# Reading the interface of a minibinder against a DUF2845 protein

The target is a DUF2845 domain-containing protein from Pseudomonadota, possibly just one domain of it. Its binding site combines strands, helices and loops, and the binder is a helical protein of 65 residues.

Target sequence: MNRLSRPIFLLGLLALISTASAMDLQRCNGRVLKLGDWASEAPRLCGAPFHVDRWQEIAYVDLDAHRSLRQRIEWNEAYFDLGEGSLLFRVRSRQGRIVAIDTLERRGGPAQPGDCSLAALKRSQSVGEVVHRCGLPAQRIDLGVALVDQRGHGEEAKDLRHQQWLYSAGGNETLVIELHEGRLVRAGLR

Starting binder: SKEETINEILELIKELKKLPLTREQRSRGADQVFAAIKKLFFDYDDVSEKERSYLLEQAADFAHQ

A model of the two together, with the target as the first chain:
């Protein structure tokens, strides 16, 4: 019996090797958005995003044994809806260049009754799908930052966008959604 | 069971940390780990705050190398 070769481990690695979720390009209104484009091309070709996350991180590049370059890396994730005939998609940019385009599972177009429910949120993965289903929250609560050791450069605060979003849910109930790095990790009624 | 699922997620993270993943592969791996954590949190209502925090911290550590 091999304790290190569990089936879930193999299935997880196989899913990582798959390229089914990543795209090299996205069509918008007969035009093409692709990896490496300037981030500003996305709204120009595809229209205004319905949600944008921006964050920064600090990265070090060692120049030699005694010198390092401390860089502020600017990240952007923008979410787009081209209408009912398409899936929602996300454009991730690093330092102003598109580095990933990902199709989401939710179709575009107007939200429908029942879209903002615990059952529907159980099937949702991203903050974009939350916004599309539920609209803007009544309140956002920041749950803090991580301190990340920079391997000999001390610690840097890293904003993992760990947040709670609060929605009125009818009656005296509140829908509480927990987000981490733009990903839905929990939802419940309070 | 909850404990078995937690252990499977932690083992997946541990093994993913050993691999020389590209940035895109790491991002997709992080998506899978967070999806598994979300499923755990939805399927079980008795995951403690300590367990939740630990899982999210381990997932974030992988995602950021």
């Amino acid at each position: 019996m091999n304790r290190l070769s569990r089936p879930i481990f193999l299935l997880g690695l196989l899913a990582l090797i798959s390229t089914a979720s990543a795209m090299d390009l996205q069509r918008c209104n007969g035009r093409v958005l692709k990896l490496g484009d300037w981030a500003s091309e996305a709204p120009r070709l595809c229209g205004a995003p319905f949600h944008v996350d921006r964050w920064q991180e600090i990265a070090y590049v060692d120049l030699d044994a005694h010198r390092s370059l401390r860089q502020r890396i600017e990240w952007n994730e923008a979410y787009f809806d081209l209408g009912e005939g398409s899936l929602l998609f996300r454009v991730r940019s690093r330092q102003g260049r598109i580095v990933a385009i990902d199709t989401l599972e939710r179709r575009g177009g107007p939200a429908q009754p029942g879209d903002c429910s615990l059952a529907a949120l159980k099937r949702s993965q991203s903050v974009g799908e939350v916004v599309h289903r539920c609209g803007l929250p009544a309140q956002r609560i920041d749950l803090g930052v991580a301190l990340v050791d920079q391997r000999g450069h001390g610690e840097e605060a890293k904003d993992l966008r760990h947040q709670q979003w609060l929605y009125s849910a009818g009656g005296n109930e509140t829908l509480v959604i927990e987000l981490h790095e733009g990903r839905l990790v929990r939802a419940g009624l309070r | 069971s909850k404990e078995e699922t937690i252990n499977e997620i932690l083992e997946l993270i541990k093994e993913l940390k050993k691999l020389p993943l590209t940035r895109e592969q790491r991002s997709r791996g992080a998506d899978q780990v967070f999806a598994a954590i979300k499923k755990l949190f939805f399927d079980y209502d008795d995951v403690s705050e300590k367990e939740r925090s630990y899982l999210l911290e381990q997932a974030a550590d992988f995602a950021h190398q």

Every structure and binding effect here is computed, and none has been measured. Each design adds mutations to the best design so far and is compared with it.

## 1. Binder position 42

What happens to predicted binding if we go with methionine in place of Phe42? It improves greatly.

Both side chains, on the binder's second helix, rest against target Lys122 and Ala187, so the local contacts do not explain the gain. Elsewhere, binder Arg28 now meets target Ala22, and binder Phe34 reaches target Val185, which may reflect a small shift in fit. Met42 is carried forward.

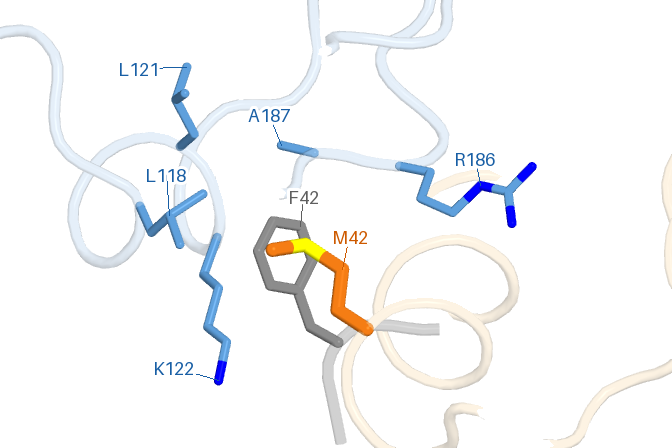
Methionine in place of Phe42 near target Lys122 and Ala187, with the old side chain gray, the new one orange and target residues blue. Throughout, dashed lines are the polar contacts of just the one model drawn; the text goes by what most predictions agree on, which may be fewer bonds.

## 2. Binder positions 41 and 42

True or false: alanine in place of Phe41, with glutamate in place of Met42, strengthens predicted binding. False; it gets much weaker.

In the second helix, Phe41 lies against target Arg186, and Met42 against target Lys122 and Ala187. The variant cannot be placed reliably, so its contacts are unknown. Lost nonpolar surface is a plausible cause, though either mutation could be responsible. Neither is kept.

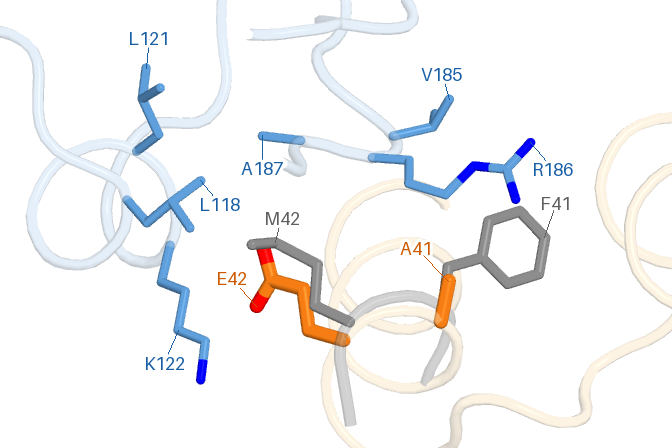
Alanine in place of Phe41 and glutamate in place of Met42, overlaid on the earlier pose near target Lys122, Arg186 and Ala187.

## 3. Binder position 34

Rate glutamate in place of Phe34: is it predicted to help, hurt or be neutral? It hurts badly.

The second helix sets this ring against target His180, Arg183 and Val185. Glutamate might pair with the arginine, yet no dependable binding arrangement emerges. The patch probably needs a broad ring more than a negative charge, and Phe34 stays.

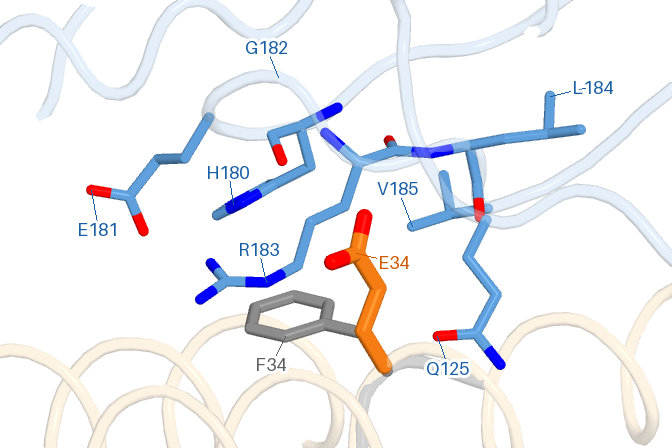
Glutamate in place of Phe34, overlaid on the earlier pose near target His180, Arg183 and Val185.

## 4. Binder positions 38 and 42

What happens to modelled binding with leucine in place of both Lys38 and Met42? It gets much weaker.

Lys38, in the second helix, hydrogen-bonds to the target backbone at Leu121, Lys122 and Ser124 while lying along target Leu184 and Val185. Leucine's side chain cannot make those bonds, which may be why the variant's position is uncertain. The change at 42 could also contribute, and both are dropped.

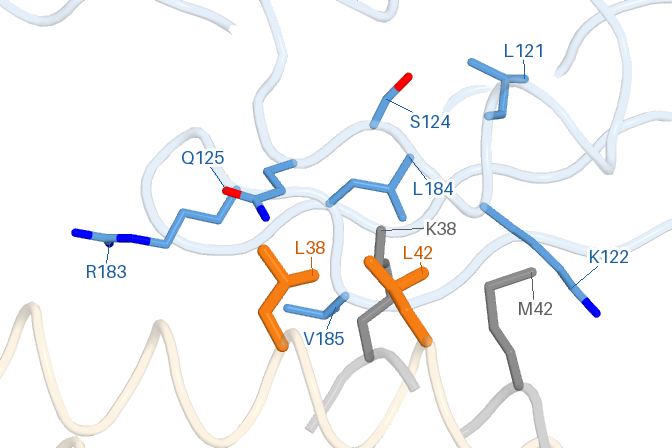
Leucine in place of Lys38 and Met42, near target Leu121, Lys122, Ser124 and Val185.

## 5. Binder positions 38 and 64

True or false: valine in place of Lys38, with aspartate in place of His64, strengthens computed binding. False; it weakens sharply.

Valine lacks lysine's reach and its amino group. His64, in the third helix, touches target Lys158 and hydrogen-bonds to target Glu181, which aspartate could repel. Either mutation might account for the unresolved complex, and neither is retained.

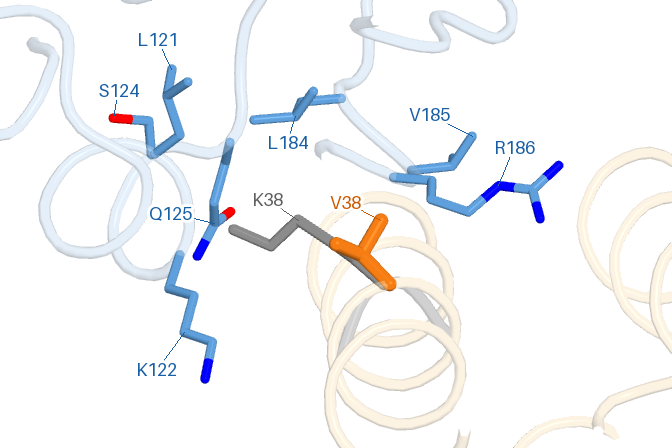
Valine in place of Lys38, overlaid on the earlier pose near target Leu121, Lys122 and Ser124.

## 6. Binder position 64

Rate tyrosine in place of His64: helpful, harmful or neutral for predicted binding? Very harmful.

This mutation alone leaves the binder without a trustworthy placement. Tyrosine can donate a hydrogen bond, but its longer side chain may not fit where histidine meets target Lys158 and Glu181. His64 remains.

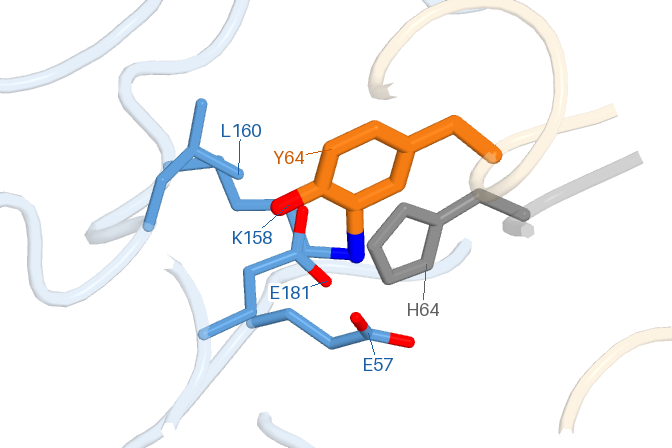
Tyrosine in place of His64, near target Glu57, Lys158, Leu160 and Glu181.

## 7. Binder positions 21 and 56

What happens to expected binding if we go with aspartate in place of Leu21 and tyrosine in place of Leu56? It falls steeply.

Leu21 sits in a loop with no lasting target contact, while Leu56, in the third helix, nestles against target His180 and Val185. The variant's arrangement is unclear. A charge might disturb the loop, or a ring might crowd the interface; this pair cannot tell us which. Both are discarded.

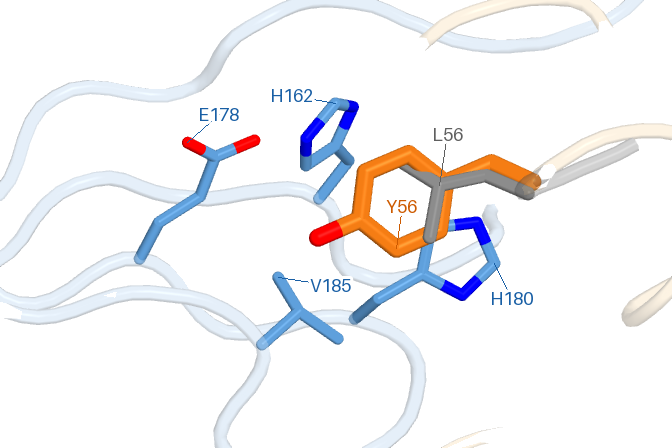
Tyrosine in place of Leu56, overlaid on the earlier pose near target His180 and Val185.

## 8. Binder positions 16 and 49

True or false: valine in place of Leu16, with glutamine in place of Glu49, strengthens predicted binding. False; it becomes far weaker.

Leu16 in the first helix only grazes target Leu13, and Glu49 in the third only brushes target Arg186. Such light contacts do not explain why the complex becomes so uncertain. Valine's poorer fit in helices or the lost negative charge might matter. Neither mutation stays.

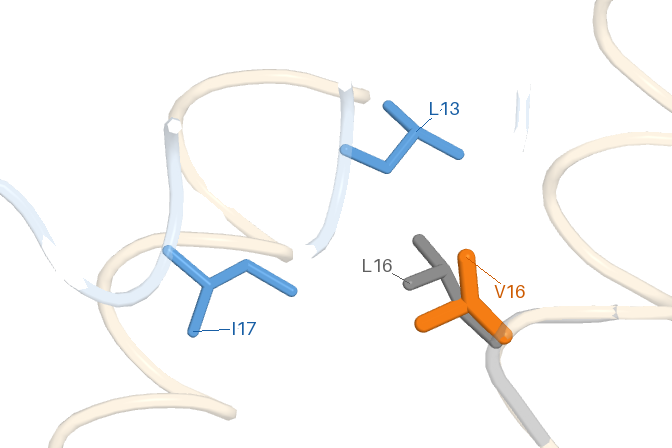
Valine in place of Leu16, overlaid on the earlier pose near target Leu13 and Ile17.

## 9. Binder positions 38 and 42

Rate leucine in place of Lys38 with tyrosine in place of Met42: does modelled binding gain, lose or hold steady? It loses heavily.

No convincing placement appears, and the pair is dropped. Every design lacking Lys38 has fared badly, suggesting that its bonds to the target backbone matter. Each carries another mutation, however, so the case is indirect, and tyrosine's own effect beside target Lys122 and Ala187 is unknown.

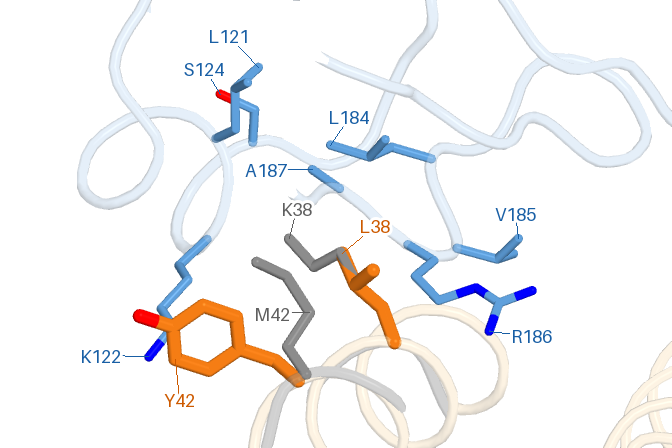
Leucine in place of Lys38 and tyrosine in place of Met42, overlaid on the earlier pose near target Lys122, Ser124 and Ala187.

## 10. Binder positions 31 and 32

What happens to computed binding with tryptophan in place of Asp31 and tyrosine in place of Gln32? It gets far weaker.

Asp31, in the second helix, forms salt bridges with target Arg90 and Arg183, whereas Gln32 has no regular partner. The variant finds no well-defined seat. Removing an acid from beside these arginines is the likelier cause, though either ring could add crowding. Both mutations are left behind.

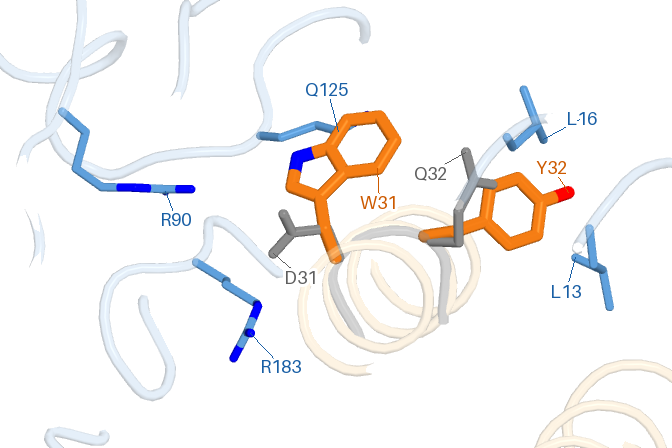
Tryptophan in place of Asp31 and tyrosine in place of Gln32, overlaid on the earlier pose near target Leu16, Arg90 and Arg183.

## 11. Binder position 56

True or false: tyrosine in place of Leu56, on its own, strengthens predicted binding. False; it drops a long way.

The binder again cannot be positioned with confidence, so this mutation is enough to produce a loss like that of design 7. The space against target His180 and Val185 seems to suit leucine better than a longer, rigid ring. Leu56 stays.

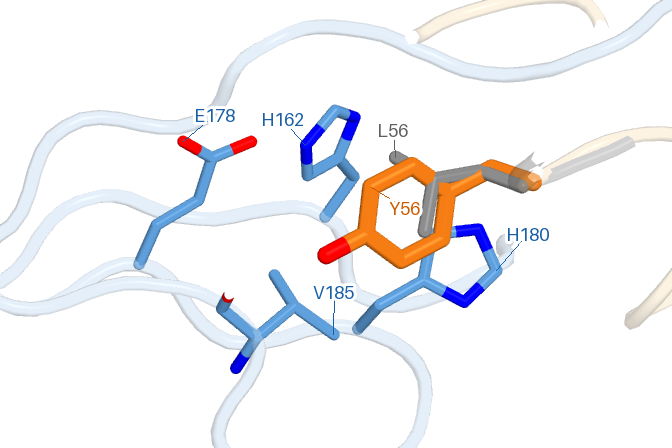
Tyrosine alone in place of Leu56, overlaid on the earlier pose near target His162, Glu178, His180 and Val185.

## 12. Binder positions 8 and 41

Rate arginine in place of Glu8 with tyrosine in place of Phe41: are they expected to help binding, hurt it or do neither? They hurt considerably.

Glu8, in the first helix, skims target Arg6 and Phe9, so arginine could introduce repulsion. Tyrosine adds a hydroxyl to the ring lying on target Arg186. With the resulting complex in doubt, the two effects cannot be separated, and neither mutation is adopted.

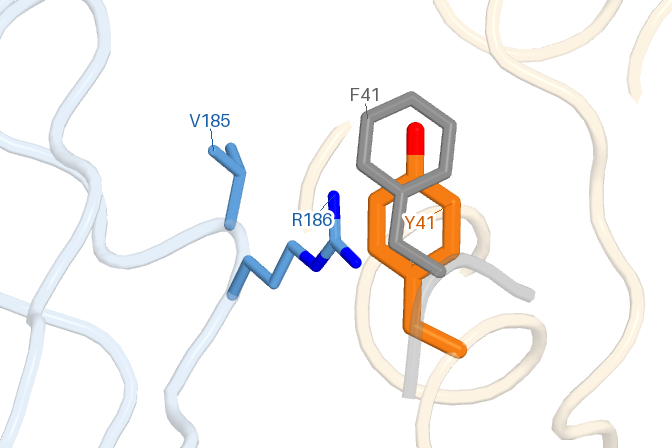
Tyrosine in place of Phe41, near target Val185 and Arg186.

## 13. Binder positions 11 and 34

What happens to predicted binding if we go with lysine in place of Glu11 and leucine in place of Phe34? It weakens greatly.

Glu11, in the first helix, has no persistent target contact here. Leucine keeps position 34 nonpolar but offers less flat surface to target His180, Arg183 and Val185. The unsettled placement fits a need for a ring, although the charge reversal may contribute. Both are dropped.

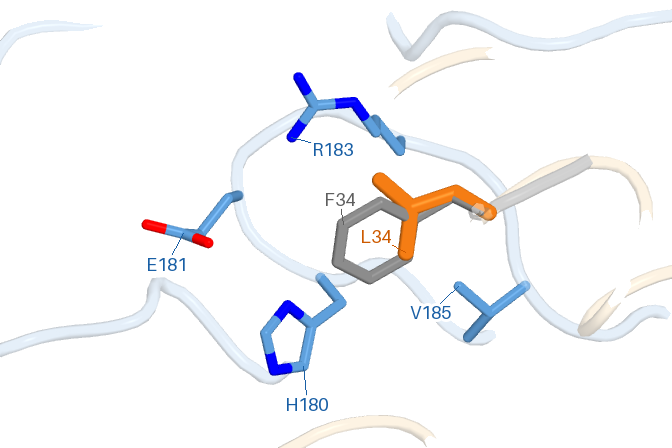
Leucine in place of Phe34, overlaid on the earlier pose near target His180, Arg183 and Val185.

## 14. Binder positions 23 and 52

True or false: glutamate in place of Arg23, with lysine in place of Arg52, strengthens modelled binding. False; it is much weaker.

Arg23 in the second helix lies near target Arg94, and Arg52 in the third rests on target Arg186. Glutamate should ease the first repulsion, yet no reliable complex results, so charge alone does not explain the outcome. Arginine's flat tip may offer stacking that the replacements lack. Both arginines stay.

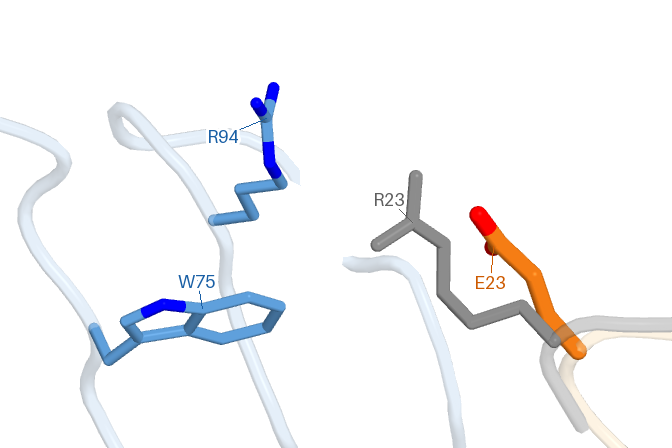
Glutamate in place of Arg23, overlaid on the earlier pose near target Trp75 and Arg94.

## 15. Binder positions 34 and 57

Rate tyrosine in place of Phe34 with serine in place of Glu57: helpful, harmful or neutral for predicted binding? Helpful.

Tyr34 keeps the ring's contacts with target His180, Arg183 and Val185, and adds hydrogen bonds to target His180 and Glu181. Position 57, in the binder's third helix, has no steady target contact before or after. Binder Glu11 also gains a salt bridge to target Arg6, and binder Ala60 meets target Leu160. Tyrosine is the likelier contributor, though it is not tested alone. Both mutations carry forward.

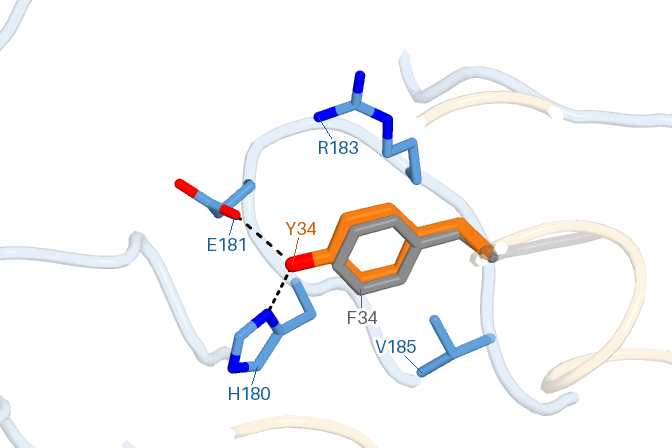
Tyrosine in place of Phe34, near target His180, Glu181, Arg183 and Val185.

## 16. Binder positions 24 and 42

What happens to computed binding with serine in place of Glu24 and phenylalanine in place of Met42? It improves.

Glu24, in the second helix, only grazes target Val99 and Ala100, while Ser24 hydrogen-bonds to target Asp24. A small neutral donor plausibly suits that acidic neighbor. Phe42 meets target Lys122 and Ala187, just as methionine does.

Binder Ser27 gains a hydrogen bond to target Asp102, and binder Glu8 and Arg23 reach target Ile8 and Val99, respectively. Binder Gln25, Lys38 and Phe41 lose their respective contacts with target Ile17, Leu121 and Arg186. Because design 1 favors methionine, either serine outweighs the return to phenylalanine or the preference depends on context. Both mutations are kept.

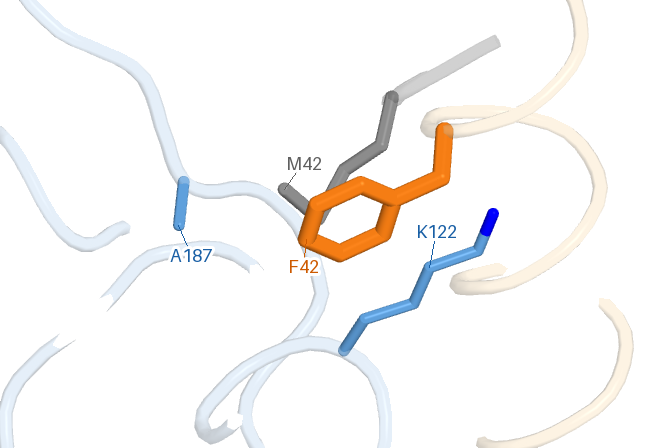
Phenylalanine in place of Met42, near target Lys122 and Ala187.

## The resulting binder

Design 16 is the best overall, with a confidently modelled interface and far better predicted binding than the start. Its net changes are Ser24, Tyr34 and Ser57.

Final binder: SKEETINEILELIKELKKLPLTRSQRSRGADQVYAAIKKLFFDYDDVSEKERSYLLSQAADFAHQ

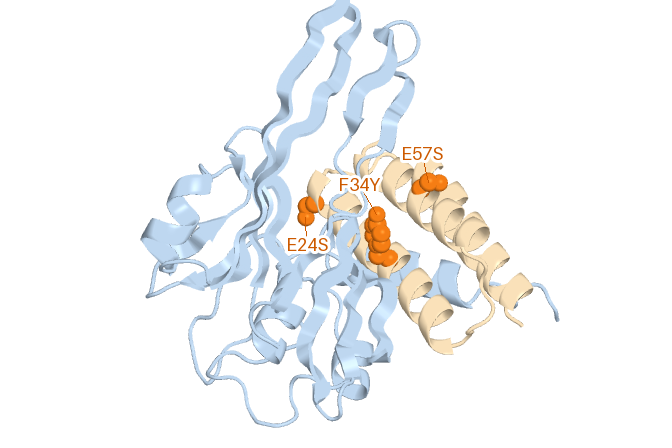
The final complex, with the target pale blue, the binder pale orange and side chains that differ from the start as orange spheres.

## What this target wants

The predictions favor an interface carried by the binder's second and third helices, largely against target residues 180 to 187. The clearest evidence, from single mutations, supports an aromatic ring at binder position 34, leucine over tyrosine at 56, and histidine over tyrosine at 64, beside target Glu181. Position 42 does well with methionine or phenylalanine against target Lys122 and Ala187.

Paired mutations give less certain support to tyrosine as the ring at 34, lysine at 38 for bonding to the target backbone, aspartate at 31 for target Arg90 and Arg183, and serine at 24 for target Asp24.

The predictions argue against an acid at 34, nonpolar replacements for Lys38, and bulky rings at 31, 56 or 64. They also counsel caution with apparently harmless changes, since designs that alter only light contacts, or that aim an acid at a nearby arginine, can still lose much of their predicted binding.